# Designing an antibody Fv against a rubrerythrin diiron-binding domain protein

The target is a rubrerythrin diiron-binding domain-containing protein from an Elusimicrobiota bacterium, or possibly one domain of it.

Target sequence: MELIAMAVVDEIADIRLYEHEAMLFRRKVIGGDRIGAMFERFAEEERAHHEALRGMASIDDLGKVSPGAPPRSDSLRETLRTHVERELRSIRTCEELLRKLTDAKQRLLVKGIMADEKDHLQAALKYLKRLRPF

Starting Fv sequence: VH: QVQLQQSGAELVKPGASVKLSCKASGYISTASFSYWVKQRPGQGLEWIGEIYSGNGNTNFNEKFKSKATLTVDKSSSTAYMQLSSLTSEDSAVYYCTRNSDRLYWGQGTLVTVSA VL: DIQMTQSPASLSVSVGETVTITCRASENIDNELAWYQQKQGKSPQLLVYAASNLADGVPSRFSGSGSGTQYSLKINSLQSEDFGSYYCQHYYGTVWTFGGGTKLEIK

Computed backbone of the complex, before any changes:
Amino acid sequence: MELIAMAVVDEIADIRLYEHEAMLFRRKVIGGDRIGAMFERFAEEERAHHEALRGMASIDDLGKVSPGAPPRSDSLRETLRTHVERELRSIRTCEELLRKLTDAKQRLLVKGIMADEKDHLQAALKYLKRLRPF
Amino acid sequence: QVQLQQSGAELVKPGASVKLSCKASGYISTASFSYWVKQRPGQGLEWIGEIYSGNGNTNFNEKFKSKATLTVDKSSSTAYMQLSSLTSEDSAVYYCTRNSDRLYWGQGTLVTVSA
Amino acid sequence: DIQMTQSPASLSVSVGETVTITCRASENIDNELAWYQQKQGKSPQLLVYAASNLADGVPSRFSGSGSGTQYSLKINSLQSEDFGSYYCQHYYGTVWTFGGGTKLEIK
Repeated sequence: MELIAMAVVDEIADIRLYEHEAMLFRRKVIGGDRIGAMFERFAEEERAHHEALRGMASIDDLGKVSPGAPPRSDSLRETLRTHVERELRSIRTCEELLRKLTDAKQRLLVKGIMADEKDHLQAALKYLKRLRPF
Repeated sequence: QVQLQQSGAELVKPGASVKLSCKASGYISTASFSYWVKQRPGQGLEWIGEIYSGNGNTNFNEKFKSKATLTVDKSSSTAYMQLSSLTSEDSAVYYCTRNSDRLYWGQGTLVTVSA
Repeated sequence: DIQMTQSPASLSVSVGETVTITCRASENIDNELAWYQQKQGKSPQLLVYAASNLADGVPSRFSGSGSGTQYSLKINSLQSEDFGSYYCQHYYGTVWTFGGGTKLEIK
């Protein structure tokens, strides 16, 4: 199924994005080490998602898609906006997968991934809002 | 309470190298950025570069790429800067900083390069 | 590299006056700008980060403002302990830069 293969590729880009965000928080935010550690945990969760989804995807479908380049921005605000947009896309992909999947084990996996993506979205939105008003 | 304790003043000859240290006393995150700043007598501040203790990655102002080498020892919470091929232009106070739960500054290390 | 142009280079003022120091970046730095105070013989101390956020313990007579390429530090009702040097710094790109500094002298 091409949706699963696309989700596998998106997880790779999300891992890179979270690692970059963690670095930006640690680098640019006073006391940002705790926030950076949280985004590093998100990267580990995305890595687990990638491994699980890869086990569901066919080799042929994986060969039809390629990972996008991770965003290159030294702006924390721009990086968080990109993260929000990607999380919204990931959640929509999980919802579409759940409309199509019939296997109970695969459905439970996708529900767990979607719950994690929603938590990631809330964290990204929280810090994007905190960077806005000056 | 956390303090950054920098090594003592250095009097060195042209062409020599010196290794400055910056140790955190007290608790600080094991993965944090350290920054180094130069200030010549009566002059402003210059950003030298940074090192991330999580992976050892560095970034430098181009002016200092061949002059400064940054390392960290995570087990002792100590950052190091080695300055090589010293000239009189390297005579300055060197500050370390650490971004963790707050931004910490060391007291500075005076380096004097004199024949 | 992003250049920071800080002005004025020095300023003599009386206690009680209002002072404004400015920094211009050579390109947009997206409010990733800090202000530092350095008293003679001491390490720099953070006053403002993210263009307008006061660091903990900084008196409310200090304020930062600006966006894009133009930034300012304002000191209302100057006190005798405020003399010293002031520096802006951007932390936008991979390489960070300080402004040239402003020496504030009490007249």

The starting Fv covers a basic helical stretch of the target (Arg26, Arg27 and Lys28), the following loop at Ile30, and a second patch around Ser75 and Arg77. Numbering is sequential along each chain and follows no antibody scheme.

All structures and binding effects here are model predictions, and experiments might show otherwise. Each step is compared with the parent, the best design up to that point.

## Step 1: lysine in place of heavy-chain Ser29, glutamate in place of light-chain Thr94

Heavy-chain Ser29 has no consistent target contact, while the light-chain Thr94 backbone hydrogen-bonds to target Arg27. The predicted binding outlook is likely neutral, and the parent stays.

The lysine finds no partner. The glutamate keeps the backbone bond and gains a salt bridge to target Arg72, but repulsion from nearby target Asp74 may cancel the benefit.

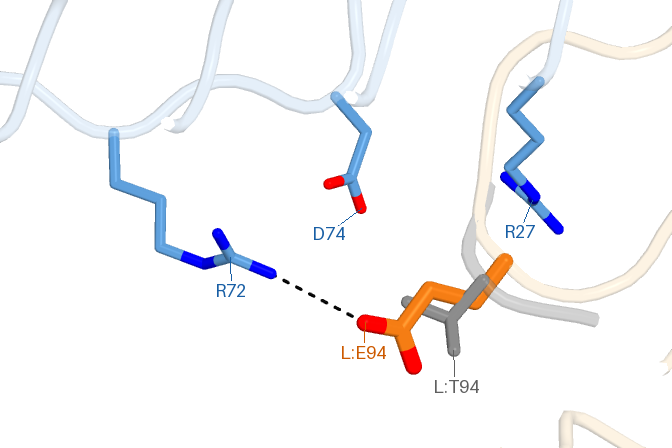
Glutamate (orange) in place of light-chain Thr94 (gray), with target Arg27, Arg72 and Asp74 in blue. Dashes in these pictures mark polar contacts in a single prediction; the description keeps to bonds found in a majority of the models.

## Step 2: phenylalanine in place of light-chain Tyr91

The tyrosine lies against target Lys28 and hydrogen-bonds to it through its own backbone. The prediction marks this mutant as probably a worse binder, and it is dropped.

Phenylalanine rests on target Ile30 instead, and heavy-chain Ser100 loses its backbone bond to target Gly31. Only a hydroxyl is removed, so that group may help seat the ring.

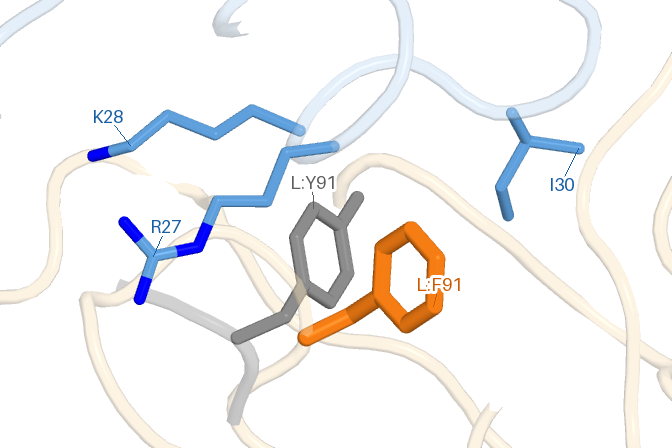
Phenylalanine in place of light-chain Tyr91, with the parent overlaid on the new pose, near target Arg27, Lys28 and Ile30.

## Step 3: aspartate in place of heavy-chain Tyr52 and Asn59

The tyrosine lies along target Arg26 and hydrogen-bonds to it, while the asparagine grazes target Arg27. With both mutations, the complex is predicted to form about as readily, so the parent stays.

Heavy-chain Asp52 forms a salt bridge with target Arg26, plausibly making up for the lost ring. Heavy-chain Asp59 makes no lasting contact.

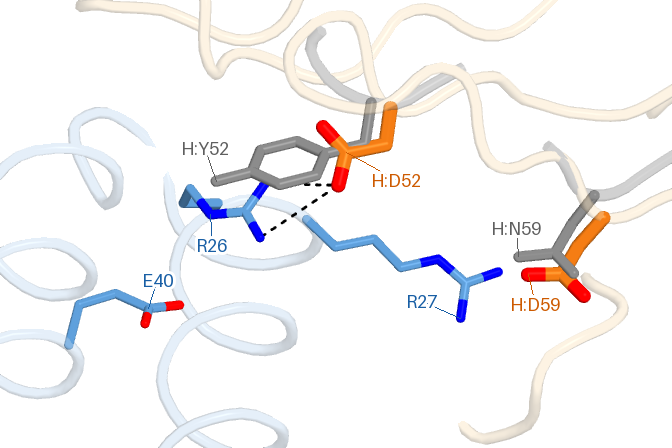
Aspartate in place of heavy-chain Tyr52 and Asn59, with target Arg26, Arg27 and Glu40.

## Step 4: serine in place of light-chain Asp30

The aspartate hydrogen-bonds to target Ser75 and pairs with target Arg77, but sits near the like-charged target Glu78. The computed outlook for binding is likely neutral, and the mutation is not kept.

Serine holds none of these contacts. Losing an attraction and a repulsion together may leave little net change.

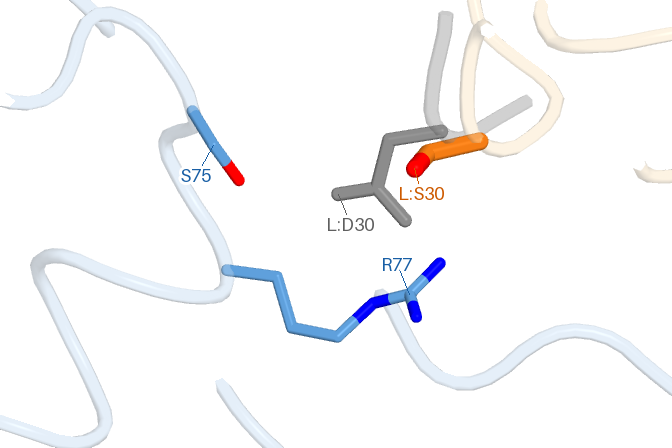
Serine in place of light-chain Asp30, with target Ser75 and Arg77.

## Step 5: serine in place of heavy-chain Ala31

The alanine backbone hydrogen-bonds to target Arg26. As modelled, this is probably a neutral change, and the parent stays.

Serine makes the same bond, and its hydroxyl appears to add nothing.

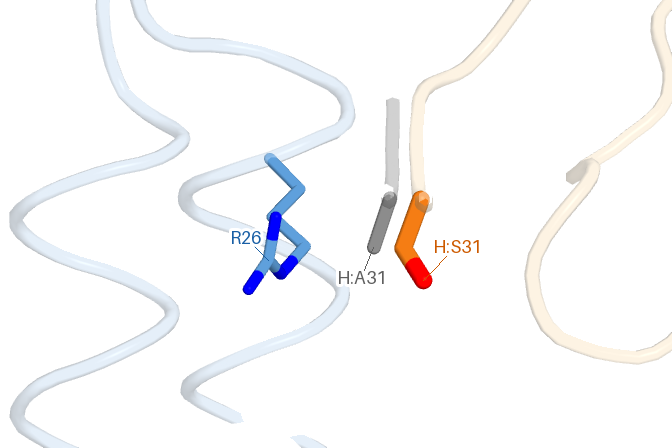
Serine in place of heavy-chain Ala31, with target Arg26.

## Step 6: aspartate in place of light-chain Tyr91, lysine in place of light-chain Thr94

The tyrosine holds target Lys28 by packing and a backbone bond, and the threonine backbone bonds to target Arg27. If the Fv takes both mutations, its complex is expected to form less readily. Neither is kept.

The aspartate backbone bonds to target Arg27 and Lys28, while the lysine retains the old bond and leans on target Asp74. The tyrosine's packing is gone, as is that of light-chain Trp96 against target Arg27. These losses may explain the result, though neither mutation is isolated.

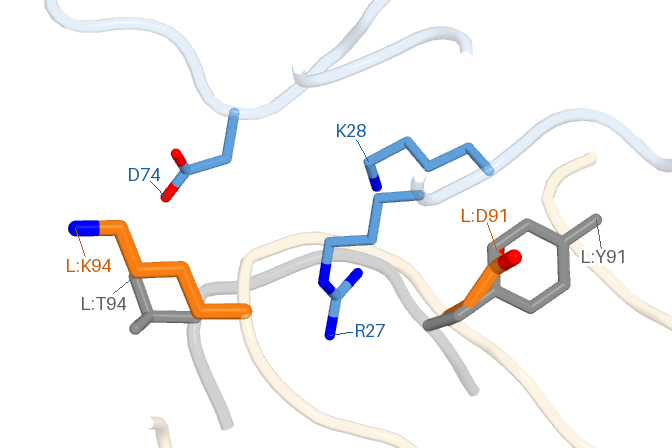
Aspartate in place of light-chain Tyr91 and lysine in place of light-chain Thr94, with target Arg27, Lys28 and Asp74.

## Step 7: glycine in place of heavy-chain Arg102

This CDR-H3 arginine only brushes target Ile30 and Gly31. The predicted binding outlook is likely positive, and the mutant becomes the parent.

Glycine touches them just as lightly, but contacts shift elsewhere. Heavy-chain Thr30 bonds to target Arg26, heavy-chain Tyr52 meets target Met23, and the heavy-chain Ser100 backbone trades target Gly31 for Asp33. Removing a bulky positive side chain near a basic surface may let the loop settle better.

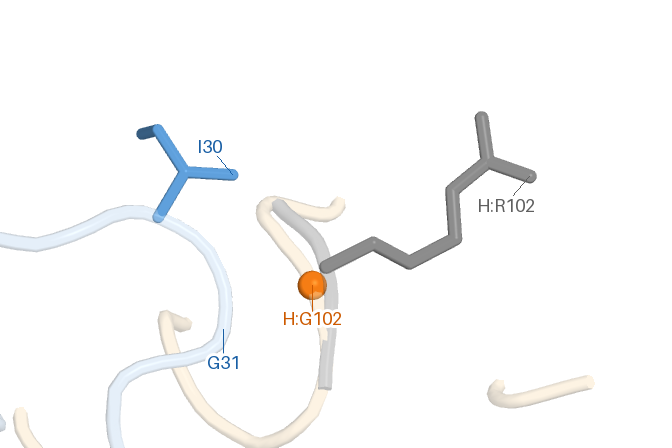
Glycine in place of heavy-chain Arg102, with target Ile30 and Gly31.

## Step 8: leucine in place of heavy-chain Asn99, serine in place of light-chain Gly93

The asparagine hydrogen-bonds to the target backbone at Arg26, Val29 and Gly31 and lies against target Ile30. The glycine backbone bonds to target Arg27. The prediction points to a probably better binder, and both mutations carry forward.

Leucine nestles against target Lys28, Val29 and Ile30, while serine keeps the glycine's bond. The light-chain Tyr92 backbone also gains a bond to target Lys28. Nonpolar packing may suit this hydrophobic turn better than an amide does, although the serine could share the credit.

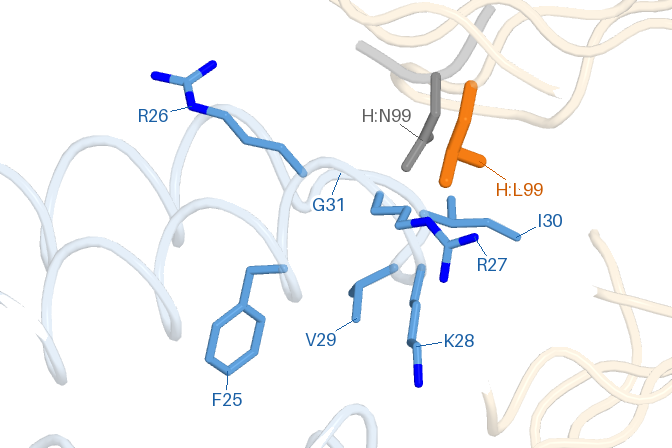
Leucine in place of heavy-chain Asn99, with target Phe25 through Gly31.

## Step 9: aspartate in place of light-chain Asn31

This CDR-L1 asparagine has no stable target contact. With the mutation, the complex is predicted to form as readily as before, and the parent stays.

Aspartate only skims target Arg77, presumably too loosely for the opposite charges to matter.

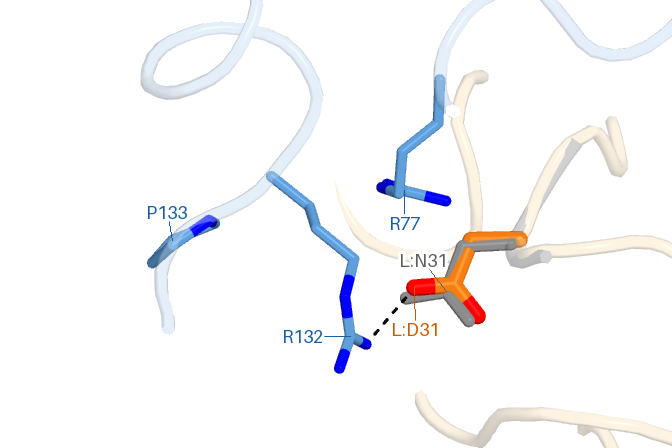
Aspartate in place of light-chain Asn31, with target Arg77, Arg132 and Pro133.

## Step 10: lysine in place of heavy-chain Ser100, leucine in place of light-chain Glu32

The serine shares a backbone hydrogen bond with target Gly31. The glutamate lies against target Lys28 and forms a salt bridge with it. The predicted binding outlook is strongly negative, and the pair is dropped.

The mutant cannot be placed reliably on the target, so its contacts are unknown. Removing an acid and adding a base plausibly makes a poor match for this positively charged site.

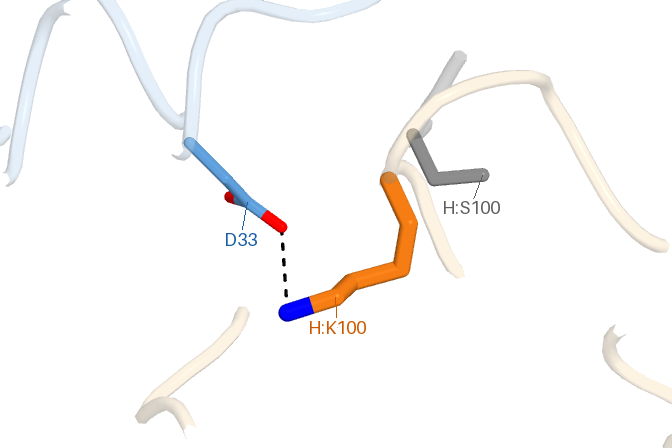
Lysine in place of heavy-chain Ser100, with target Asp33.

## Step 11: alanine in place of heavy-chain Ser34, tyrosine in place of heavy-chain Gly54

Neither original residue contacts the target consistently. As computed, the mutant is probably a better binder, and it becomes the parent.

The tyrosine reaches from CDR-H2 to rest on target Glu40. Heavy-chain Ser29 gains a hydrogen bond to target Asp33, and heavy-chain Ala31 and Tyr52 settle against target Arg26 and Met23, respectively. The ring may help by widening the interface, while the alanine, still out of contact, could act indirectly.

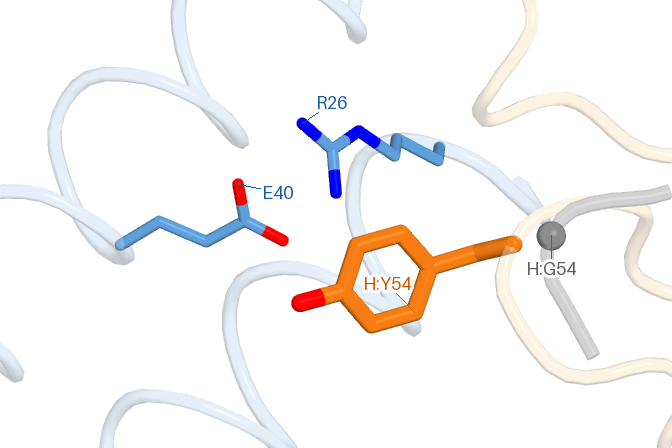
Tyrosine in place of heavy-chain Gly54, with target Arg26 and Glu40.

## Step 12: leucine in place of light-chain Glu32

The glutamate still lies against target Lys28 in a salt bridge. With this mutation alone, the complex is expected to form less readily, so the parent stays.

Leucine hardly reaches the lysine and cannot balance its charge, which suggests that the salt bridge matters. The loss is smaller than in step 10, so heavy-chain Lys100 may have added harm there, though the parents differ.

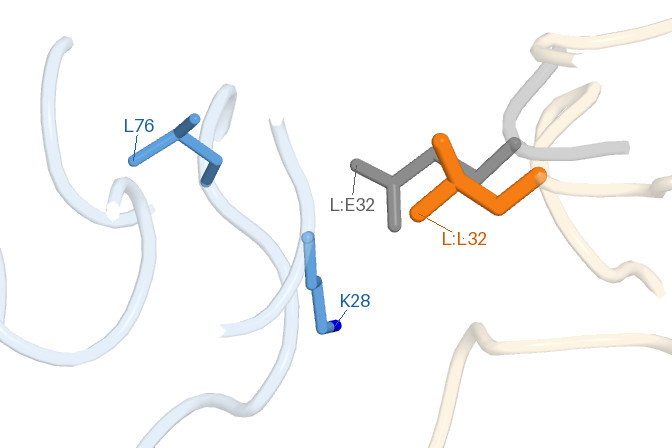
Leucine in place of light-chain Glu32, with target Lys28 and Leu76.

## Step 13: asparagine in place of light-chain Asp30 and Tyr91

The aspartate pairs with target Arg77, and the tyrosine has its packing and backbone bond with target Lys28. The modelled binding outlook is likely negative, and neither mutation is kept.

Light-chain Asn30 merely grazes target Arg77. Light-chain Asn91 keeps the backbone bond and adds a hydrogen bond to the backbone of target Phe134, but neither it nor light-chain Glu32 is packed against target Lys28. Since the aspartate was dispensable in step 4, losing the tyrosine is the likelier cause.

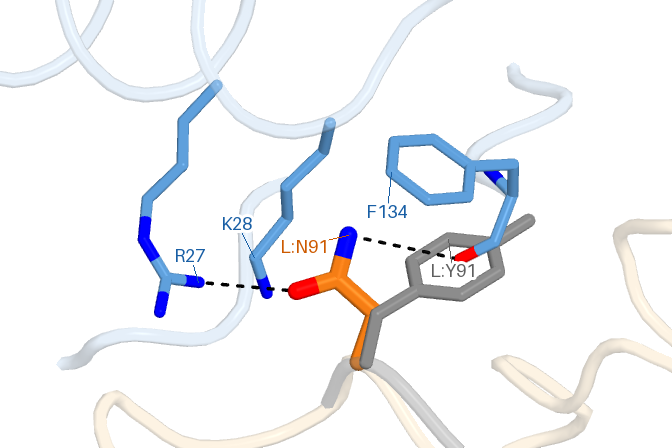
Asparagine in place of light-chain Tyr91, with target Arg27, Lys28 and Phe134.

## Step 14: glycine in place of heavy-chain Tyr54, tyrosine in place of light-chain Trp96

Heavy-chain Tyr54 rests on target Glu40, and the tryptophan on target Arg27. The prediction labels this probably a worse binder, and the parent stays.

Glycine loses the Glu40 contact on the target, and the packing that heavy-chain Ala31 and Tyr52 gained in step 11 disappears. Light-chain Tyr96 still lies against target Arg27 and adds a hydrogen bond to it. The result fits a useful role for heavy-chain Tyr54, but replacing the broad tryptophan ring may also cost something.

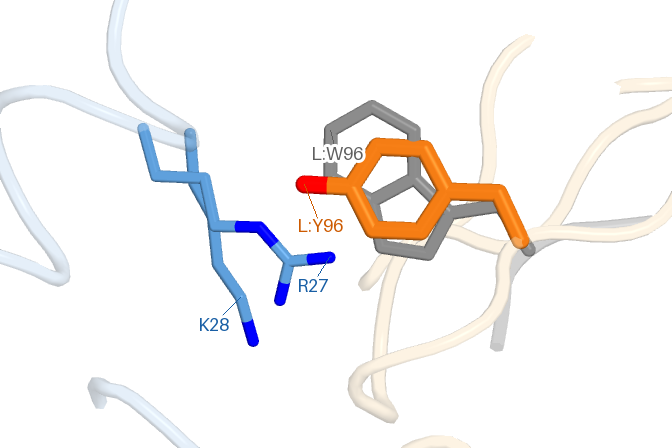
Tyrosine in place of light-chain Trp96, with target Arg27 and Lys28.

## Step 15: asparagine in place of light-chain Tyr92

The tyrosine leans on target Ser75, and its backbone bonds to target Lys28. If the Fv takes this mutation, the complex is predicted to form less readily, so it is dropped.

Asparagine offers only a backbone bond to target Arg27. The larger ring probably helps position CDR-L3 between the two target patches.

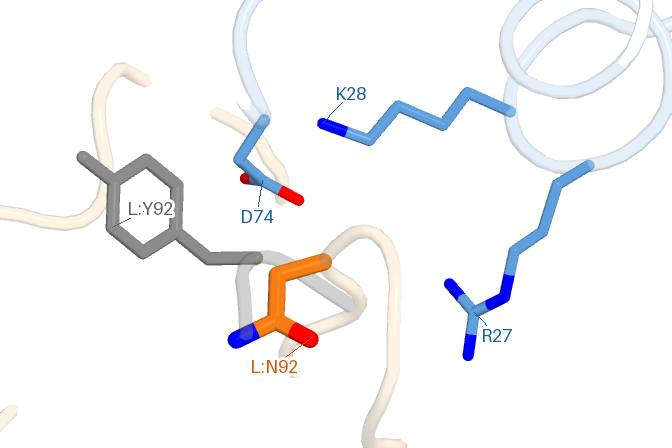
Asparagine in place of light-chain Tyr92, with the parent overlaid on the new pose, near target Arg27, Lys28 and Asp74.

## Step 16: asparagine in place of heavy-chain Ser29, tryptophan in place of heavy-chain Phe33

The serine hydrogen-bonds to target Asp33, and the phenylalanine sits among target Met23, Arg26 and Arg27. The computed binding outlook is strongly negative, and the parent stays.

Asparagine touches target Asp33 and bonds to target Arg26. Tryptophan keeps the old ring's neighbours and bonds to the backbone of target Met23. However, heavy-chain Tyr54 leaves target Glu40, and light-chain Glu32 loses its packing against target Lys28. The bigger ring may nudge the Fv out of position, but the contacts do not fully explain so large a loss.

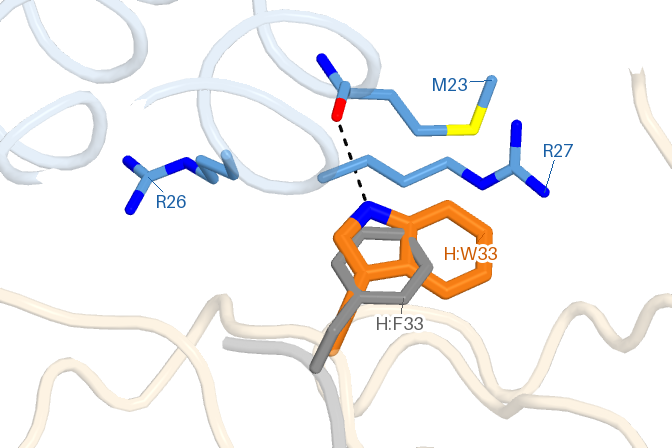
Tryptophan in place of heavy-chain Phe33, with target Met23, Arg26 and Arg27.

## The resulting design

The best design is the one from step 11, carrying heavy-chain Ala34, Tyr54, Leu99 and Gly102 and light-chain Ser93. It is predicted to bind far better than the starting Fv, with moderate confidence in the modelled interface.

Final sequence: VH: QVQLQQSGAELVKPGASVKLSCKASGYISTASFAYWVKQRPGQGLEWIGEIYSYNGNTNFNEKFKSKATLTVDKSSSTAYMQLSSLTSEDSAVYYCTRLSDGLYWGQGTLVTVSA VL: DIQMTQSPASLSVSVGETVTITCRASENIDNELAWYQQKQGKSPQLLVYAASNLADGVPSRFSGSGSGTQYSLKINSLQSEDFGSYYCQHYYSTVWTFGGGTKLEIK

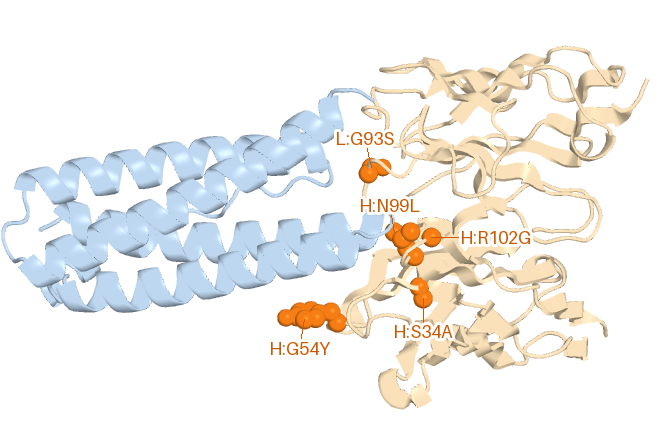
The whole final complex, with the target in pale blue, the Fv in pale orange and side chains that differ from the start as orange spheres.

## What this target wants from a binder

The predictions favor aromatic rings and acids around the target's basic helix. Heavy-chain Phe33 and Glu50 and light-chain Trp96 surround target Arg27, while light-chain Glu32 and Tyr91 hold target Lys28. Single mutations give the clearest support for glutamate at light-chain 32 and tyrosine at light-chain 91 and 92.

Beside the target's Ile30 loop, they favor glycine over arginine at heavy-chain 102. They also favor designs with a nonpolar leucine at heavy-chain 99 and a tyrosine reaching target Glu40 from heavy-chain 54, although each arrives with a second mutation. Light-chain 30 and 31 and heavy-chain 31 and 52 appear more tolerant.

The predictions argue against removing the acidic partner of target Lys28, swapping the CDR-L3 tyrosines for small polar residues, or even taking the hydroxyl off light-chain Tyr91. Lysine at heavy-chain 100 and tryptophan at heavy-chain 33 also look best avoided, as each belongs to a pair with a large predicted loss.